# Nanobody design against a SnoaL-like protein

The site on this SnoaL-like domain-containing protein from Actinomycetota poses a problem of mixed chemistry. Nonpolar side chains on its helices lie among arginines, lysines and acidic residues, so a binder has to cover greasy surface without burying charges that have no partner.

Target sequence: MASQNIEAIRACYAGFRDRDVEGILSGMHPDVEWVHPDGMAKYGLGGTKLGHAGIKEFLAHVPTVLGGMKLSPQEFIEQGDRVIVLGTREVTSRTGTTATLNFVHSWTMRDGRATRMEDIFDTVAFHELIES

Starting nanobody: QVQLVETGGGLVQPGGSLRLSCAASGFIFSNYVIGWARQVPGKGLEWVSYIYDPDTIYYQDSVKGRFTISRDNAKSTVYLQMNSLKPEDTAVYYCATVDPLLDPDGNNESWGQGTQVTVSS

All structures and binding outcomes described here are computationally predicted, not measured.

In the starting model, the binder's CDR3 sets L101 among target F16, R19, V21, I24 and L59, and L102 against target V62, P63, L66 and G68. CDR2 lies along the target helix bearing K56, A60 and H61. Binder D53, D99 and E109 form salt bridges with target K56, R19 and R94, respectively.

Mutations are always in the binder. Each design is made from, and compared with, the best design so far, called the parent.

## P100->F and L101->W

Introducing P100->F and L101->W in CDR3 is disfavored by the calculation. In the parent, P100 rests on target L59 and L101 occupies the neighboring nonpolar patch. The variant cannot be reliably placed on the target. The aromatic rings may be too bulky here, but neither mutation is tested alone.

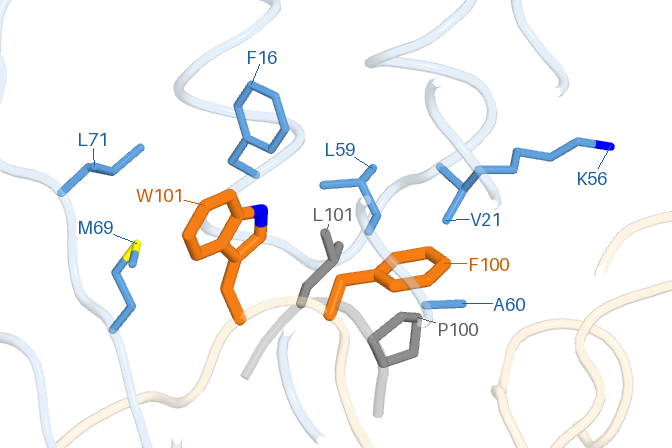
P100->F and L101->W near target F16, V21 and L59, with old side chains in gray, new ones in orange and target residues in blue. The close-ups each come from a single predicted structure, whose polar contacts are dashed; the description keeps to bonds found in a majority of the models.

## D99->T and P104->A

With D99->T and P104->A in CDR3, predicted binding is about unchanged, and the parent stays. T99 gives up the salt bridge to target R19, while A104 meets target K70 as the proline does. Binder D103 now pairs with R19, which may compensate for that loss and for lost hydrogen bonds to target R19 and G67.

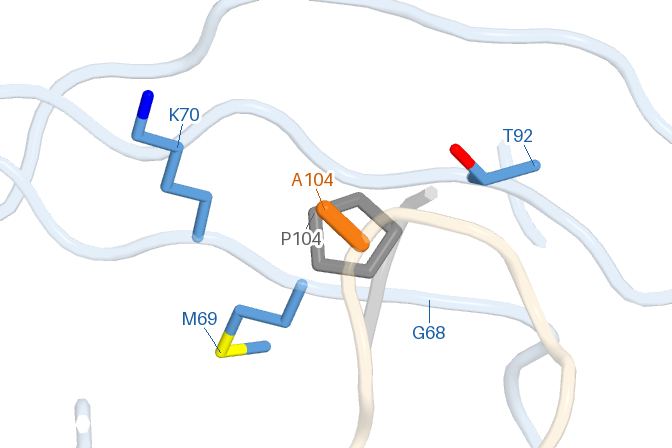
P104->A beside target G68, M69 and K70.

## D53->L, L102->T and D103->N

The calculation disfavors the combination of D53->L in CDR2 with L102->T and D103->N in CDR3. It removes the acid paired with target K56 and shrinks the leucine lying against target V62, P63 and L66. Either loss could matter, but no dependable model of the complex emerges to help separate the mutations.

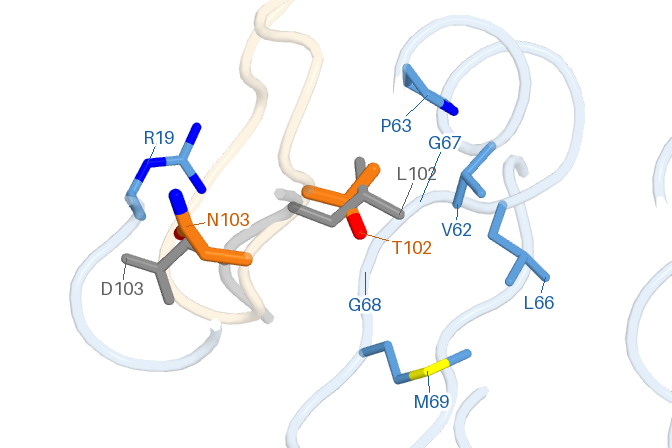
L102->T and D103->N with target R19, V62, P63 and L66.

## T56->D

On its own, T56->D in CDR2 is disfavored. The parent's threonine lies against target K56 and E57. The variant's binding geometry is uncertain, but a plausible explanation is that repulsion from E57 outweighs any attraction to K56.

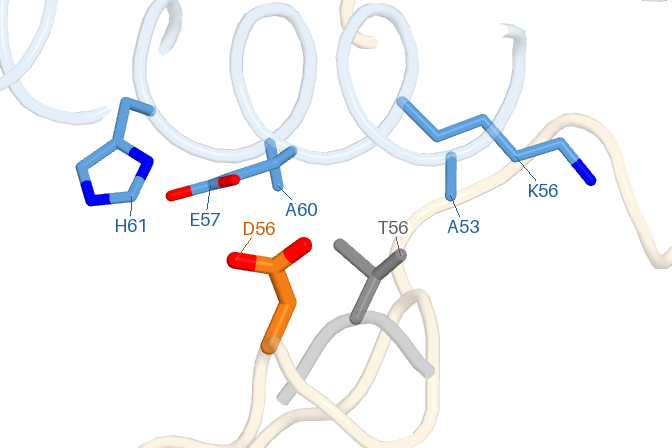
T56->D next to target K56 and E57.

## D103->L

D103->L in CDR3 is favored by the calculation, and this design becomes the parent. The aspartate only grazes target R19 and G67, whereas leucine lies against target R17 and R19, probably using the nonpolar stretches of these arginines. Nearby, binder L102 trades its backbone hydrogen bond to target R19 for one to the backbone of target M69, so a shift of the loop may contribute.

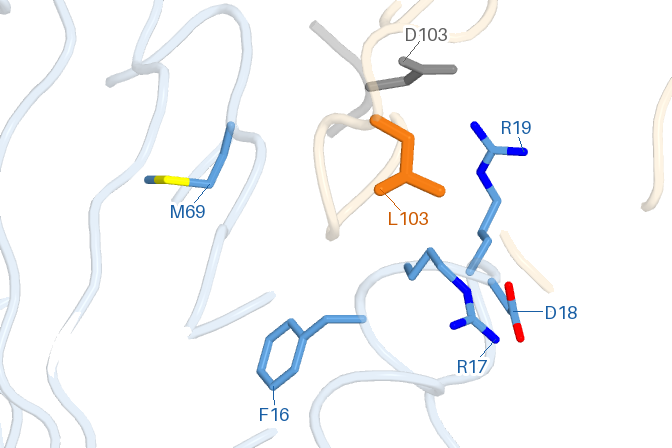
D103->L near target R17, R19 and M69.

## P100->V, D105->Q and E109->D

Together, the CDR3 mutations P100->V, D105->Q and E109->D are strongly disfavored. In the parent, P100 touches target L59, while D105 and E109 form salt bridges with target R19 and R94. Neutralizing one acid and shortening the other could weaken both pairings, though the variant yields no trustworthy arrangement in which to check this.

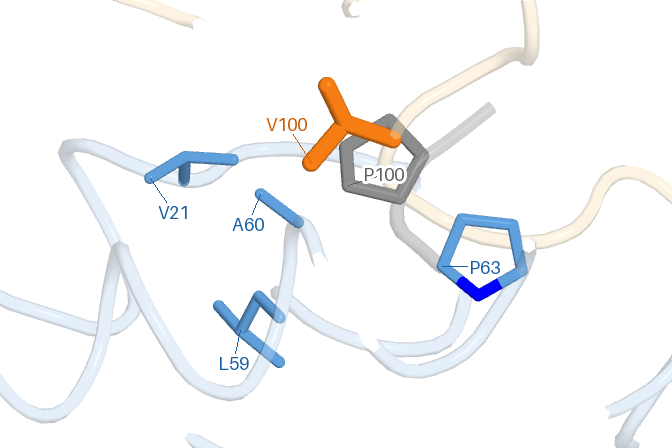
P100->V among target V21, L59, A60 and P63.

## V98->W

The calculation favors V98->W in CDR3, and it is carried forward. Tryptophan keeps the valine's contact with target P63 and adds a hydrogen bond to the backbone of target A60. An indole seems well suited to this helix surface because it offers both a broad face for packing and an NH donor.

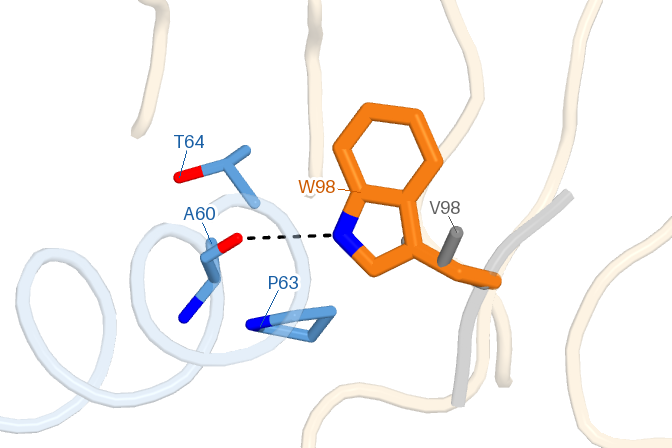
V98->W with target A60, P63 and T64.

## P100->V

Tried alone, P100->V makes little difference to predicted binding and is not kept. Valine retains the contact with target L59 and also reaches A60, to no evident benefit. This suggests that the earlier triple mutation suffers mainly from D105->Q, E109->D or the combination, although the parent has since changed.

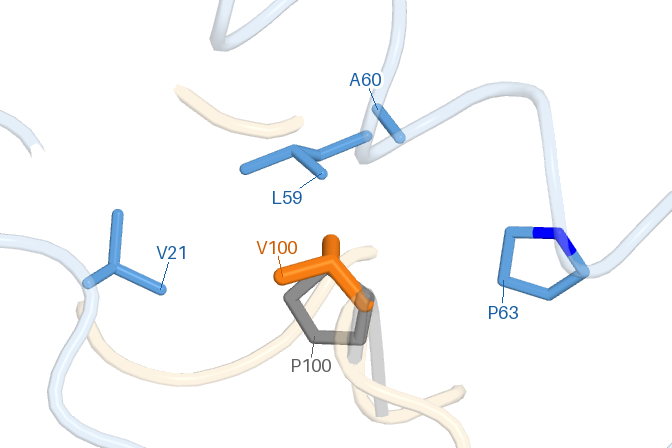
P100->V beside target L59 and A60.

## E109->K

The charge reversal E109->K is favored and enters the parent. The salt bridge to target R94 disappears, and lysine instead donates a hydrogen bond to the backbone of target P63. Binder L101 gains contact with target D20, but binder D105 loses its salt bridge to target R19, and binder L102 its backbone bond to target M69. These exchanges do not clearly explain the gain, but they show that a modelled salt bridge can be dispensable.

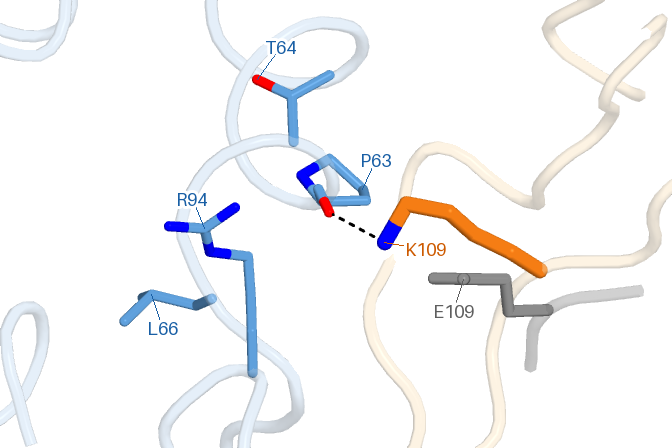
E109->K near target P63 and R94.

## D53->N, L103->D and G106->R

A design carrying D53->N, L103->D and G106->R is heavily disfavored by the calculation. In the parent, D53 pairs with target K56, L103 leans on target R19, and G106 in CDR3 makes a backbone hydrogen bond with target G67. The variant finds no convincing placement. Losing the charge at 53 or crowding the loop with arginine could be responsible, but no mutation is isolated.

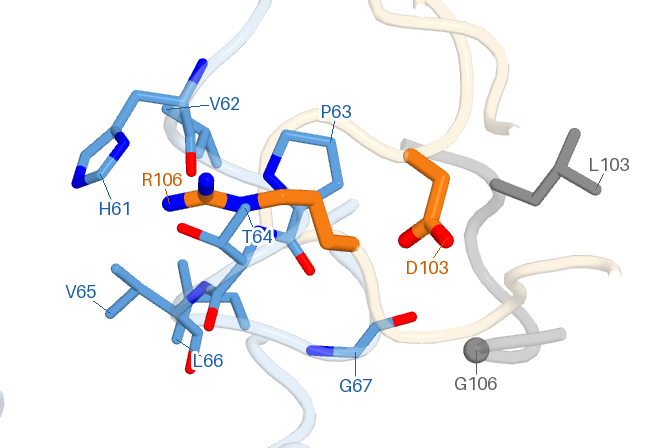
L103->D and G106->R, with the variant overlaid on the parent's pose, near target P63, L66 and G67.

## Y50->F

Y50->F in CDR2 is disfavored. Phenylalanine sits against target A60, H61 and T64, but lacks the hydroxyl that hydrogen-bonds to H61. Since that group is the only chemical difference, the polar interaction appears to be worth more than the added packing.

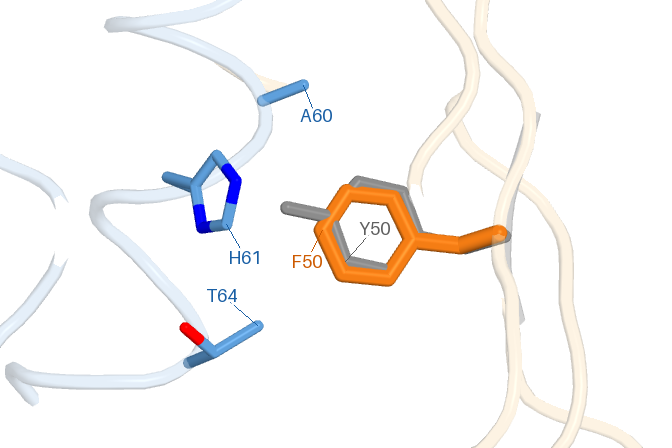
Y50->F with target A60, H61 and T64.

## F29->S, L103->D and P104->D

The calculation favors F29->S, L103->D and P104->D as a set, and all three are kept. Position 29 in CDR1 has no persistent target contact before or after. The restored D103 keeps the leucine's contact with target R19, and adds a salt bridge to it and a backbone hydrogen bond with target M69. D104 touches target K70, as proline does, but brings a complementary charge.

Leucine is preferred over aspartate at 103 in the starting nanobody, so the best residue here seems to depend on its neighbors. Removing the adjacent proline may let aspartate engage, although the credit cannot be divided.

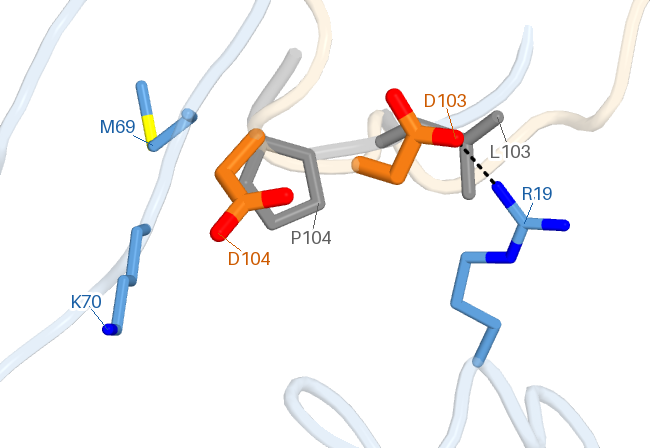
L103->D and P104->D beside target R19, M69 and K70.

## V33->I and D104->P

Pairing V33->I in CDR1 with the reversion D104->P is disfavored. Position 33 still touches target A60 and position 104 still touches target K70, so their contacts explain little. Proline may constrain the loop, the lost charge may matter, or isoleucine may crowd the helix, where binder T56 loses contact with target K56.

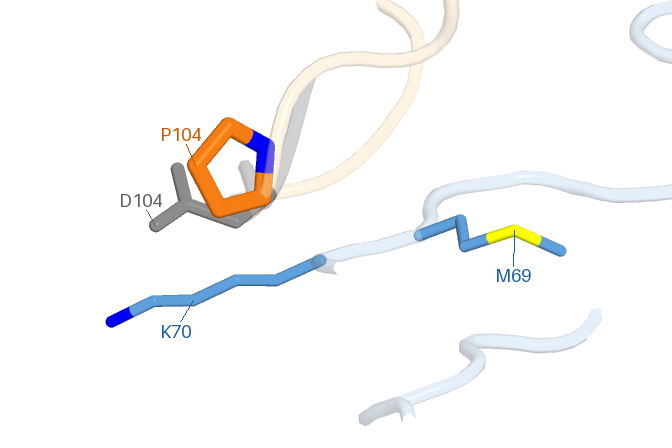
D104->P near target M69 and K70.

## D104->E

The calculation is essentially indifferent to D104->E, so aspartate stays. Glutamate preserves both the negative charge and the contact with target K70, suggesting that the exact length of this side chain is unimportant.

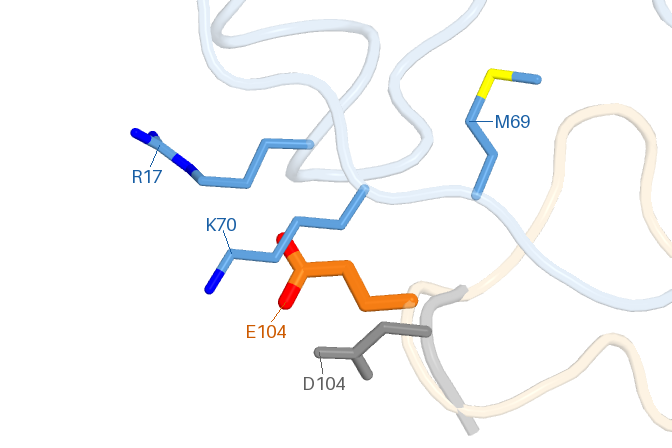
D104->E with target R17, M69 and K70.

## P100->M and K109->L

P100->M with K109->L is favored, giving a new parent. Where proline touches only target L59, methionine spreads across V21, K56, L59 and A60, as a long, flexible side chain can. L109 gives up the hydrogen bond to target P63 but lies against both P63 and R94, and removes a positive charge from beside that arginine. Binder N31 also gains a hydrogen bond to target R19, and binder N107 bonds to target G67 and R94. Either mutation, or both, could supply the benefit.

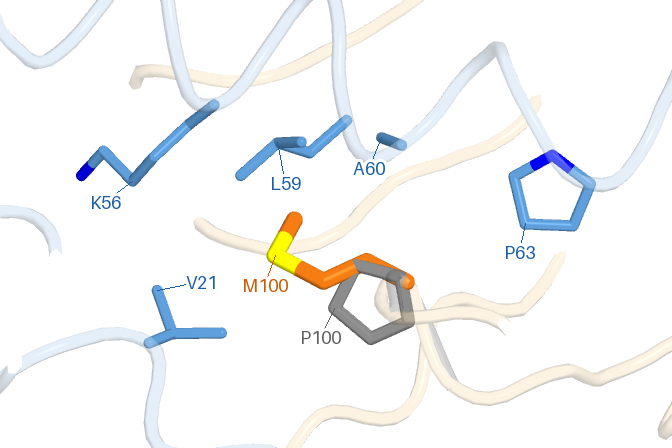
P100->M among target V21, K56, L59 and A60.

## D99->I

The single mutation D99->I is disfavored by the calculation. Isoleucine still touches target R19 but cannot form the salt bridge, and binder N107 loses its hydrogen bond to target R94. The earlier design with D99->T may tolerate losing this acid because D103 newly pairs with R19. Here D103 is already engaged, and no replacement appears.

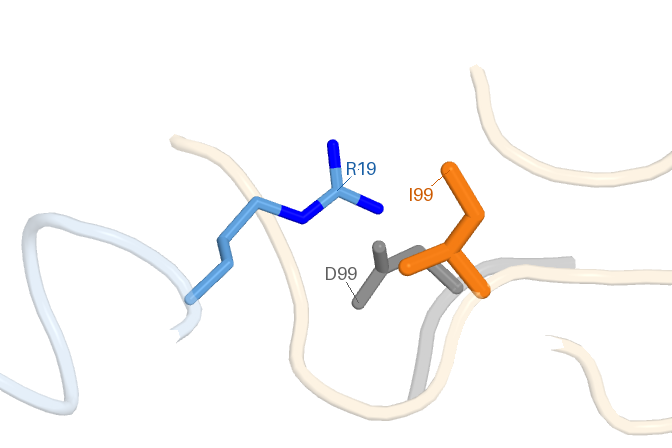
D99->I beside target R19.

## M100->V, D104->V and N107->Y

The calculation disfavors the CDR3 set M100->V, D104->V and N107->Y. V100 keeps target L59 and A60 but no longer reaches V21 or K56. V104 touches target K70 without a complementary charge, while Y107 retains the hydrogen bonds to target G67 and R94 and adds packing against R94. Reduced reach at 100 and lost charge at 104 are plausible causes, though neither is isolated.

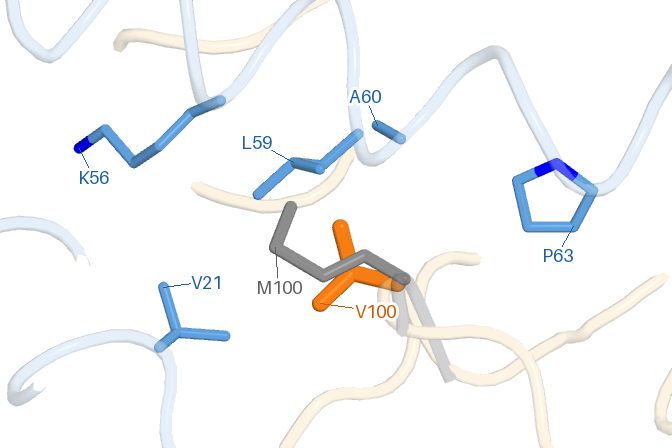
M100->V near target V21, K56, L59 and A60.

## The final design

The best design overall is the one that introduces P100->M and K109->L. It is strongly favored over the start, and its interface is predicted with confidence. It carries F29->S, V98->W, P100->M, P104->D and E109->L, with position 103 back at its original aspartate.

Final sequence: QVQLVETGGGLVQPGGSLRLSCAASGFISSNYVIGWARQVPGKGLEWVSYIYDPDTIYYQDSVKGRFTISRDNAKSTVYLQMNSLKPEDTAVYYCATWDMLLDDDGNNLSWGQGTQVTVSS

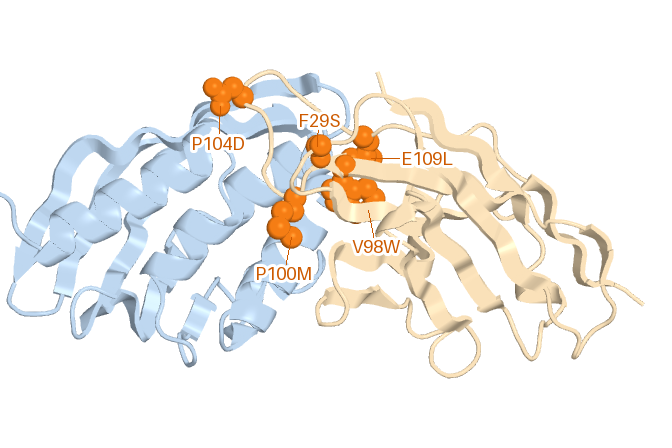
The final complex, with the target in pale blue, the binder in pale orange and side chains that differ from the start as orange spheres.

## What this target wants from a binder

The predictions favor a nonpolar center in CDR3. Binder L101 occupies the patch around target F16, V21, I24 and L59, and binder L102 covers target V62, P63 and L66. Beside them, the preferred design has tryptophan at 98 to bond to the backbone of target A60, flexible methionine at 100, and leucine at 109 against target P63 and R94.

Around that center, the predictions favor specific polar partners: a tyrosine hydroxyl at 50 for target H61 and an acid at 99 for target R19, each supported by a single mutation. Acids at 53 for target K56 and at 104 near target K70 have less direct support, and the value of an acid at 103 appears to depend on the surrounding loop.

The calculations argue against aspartate at 56 beside target E57, and against removing the hydroxyl at 50 or leaving a lost charge at 99 uncompensated. Large aromatics at 100 and 101, threonine at 102 and arginine at 106 also call for caution, though each is disfavored only in combination with other mutations.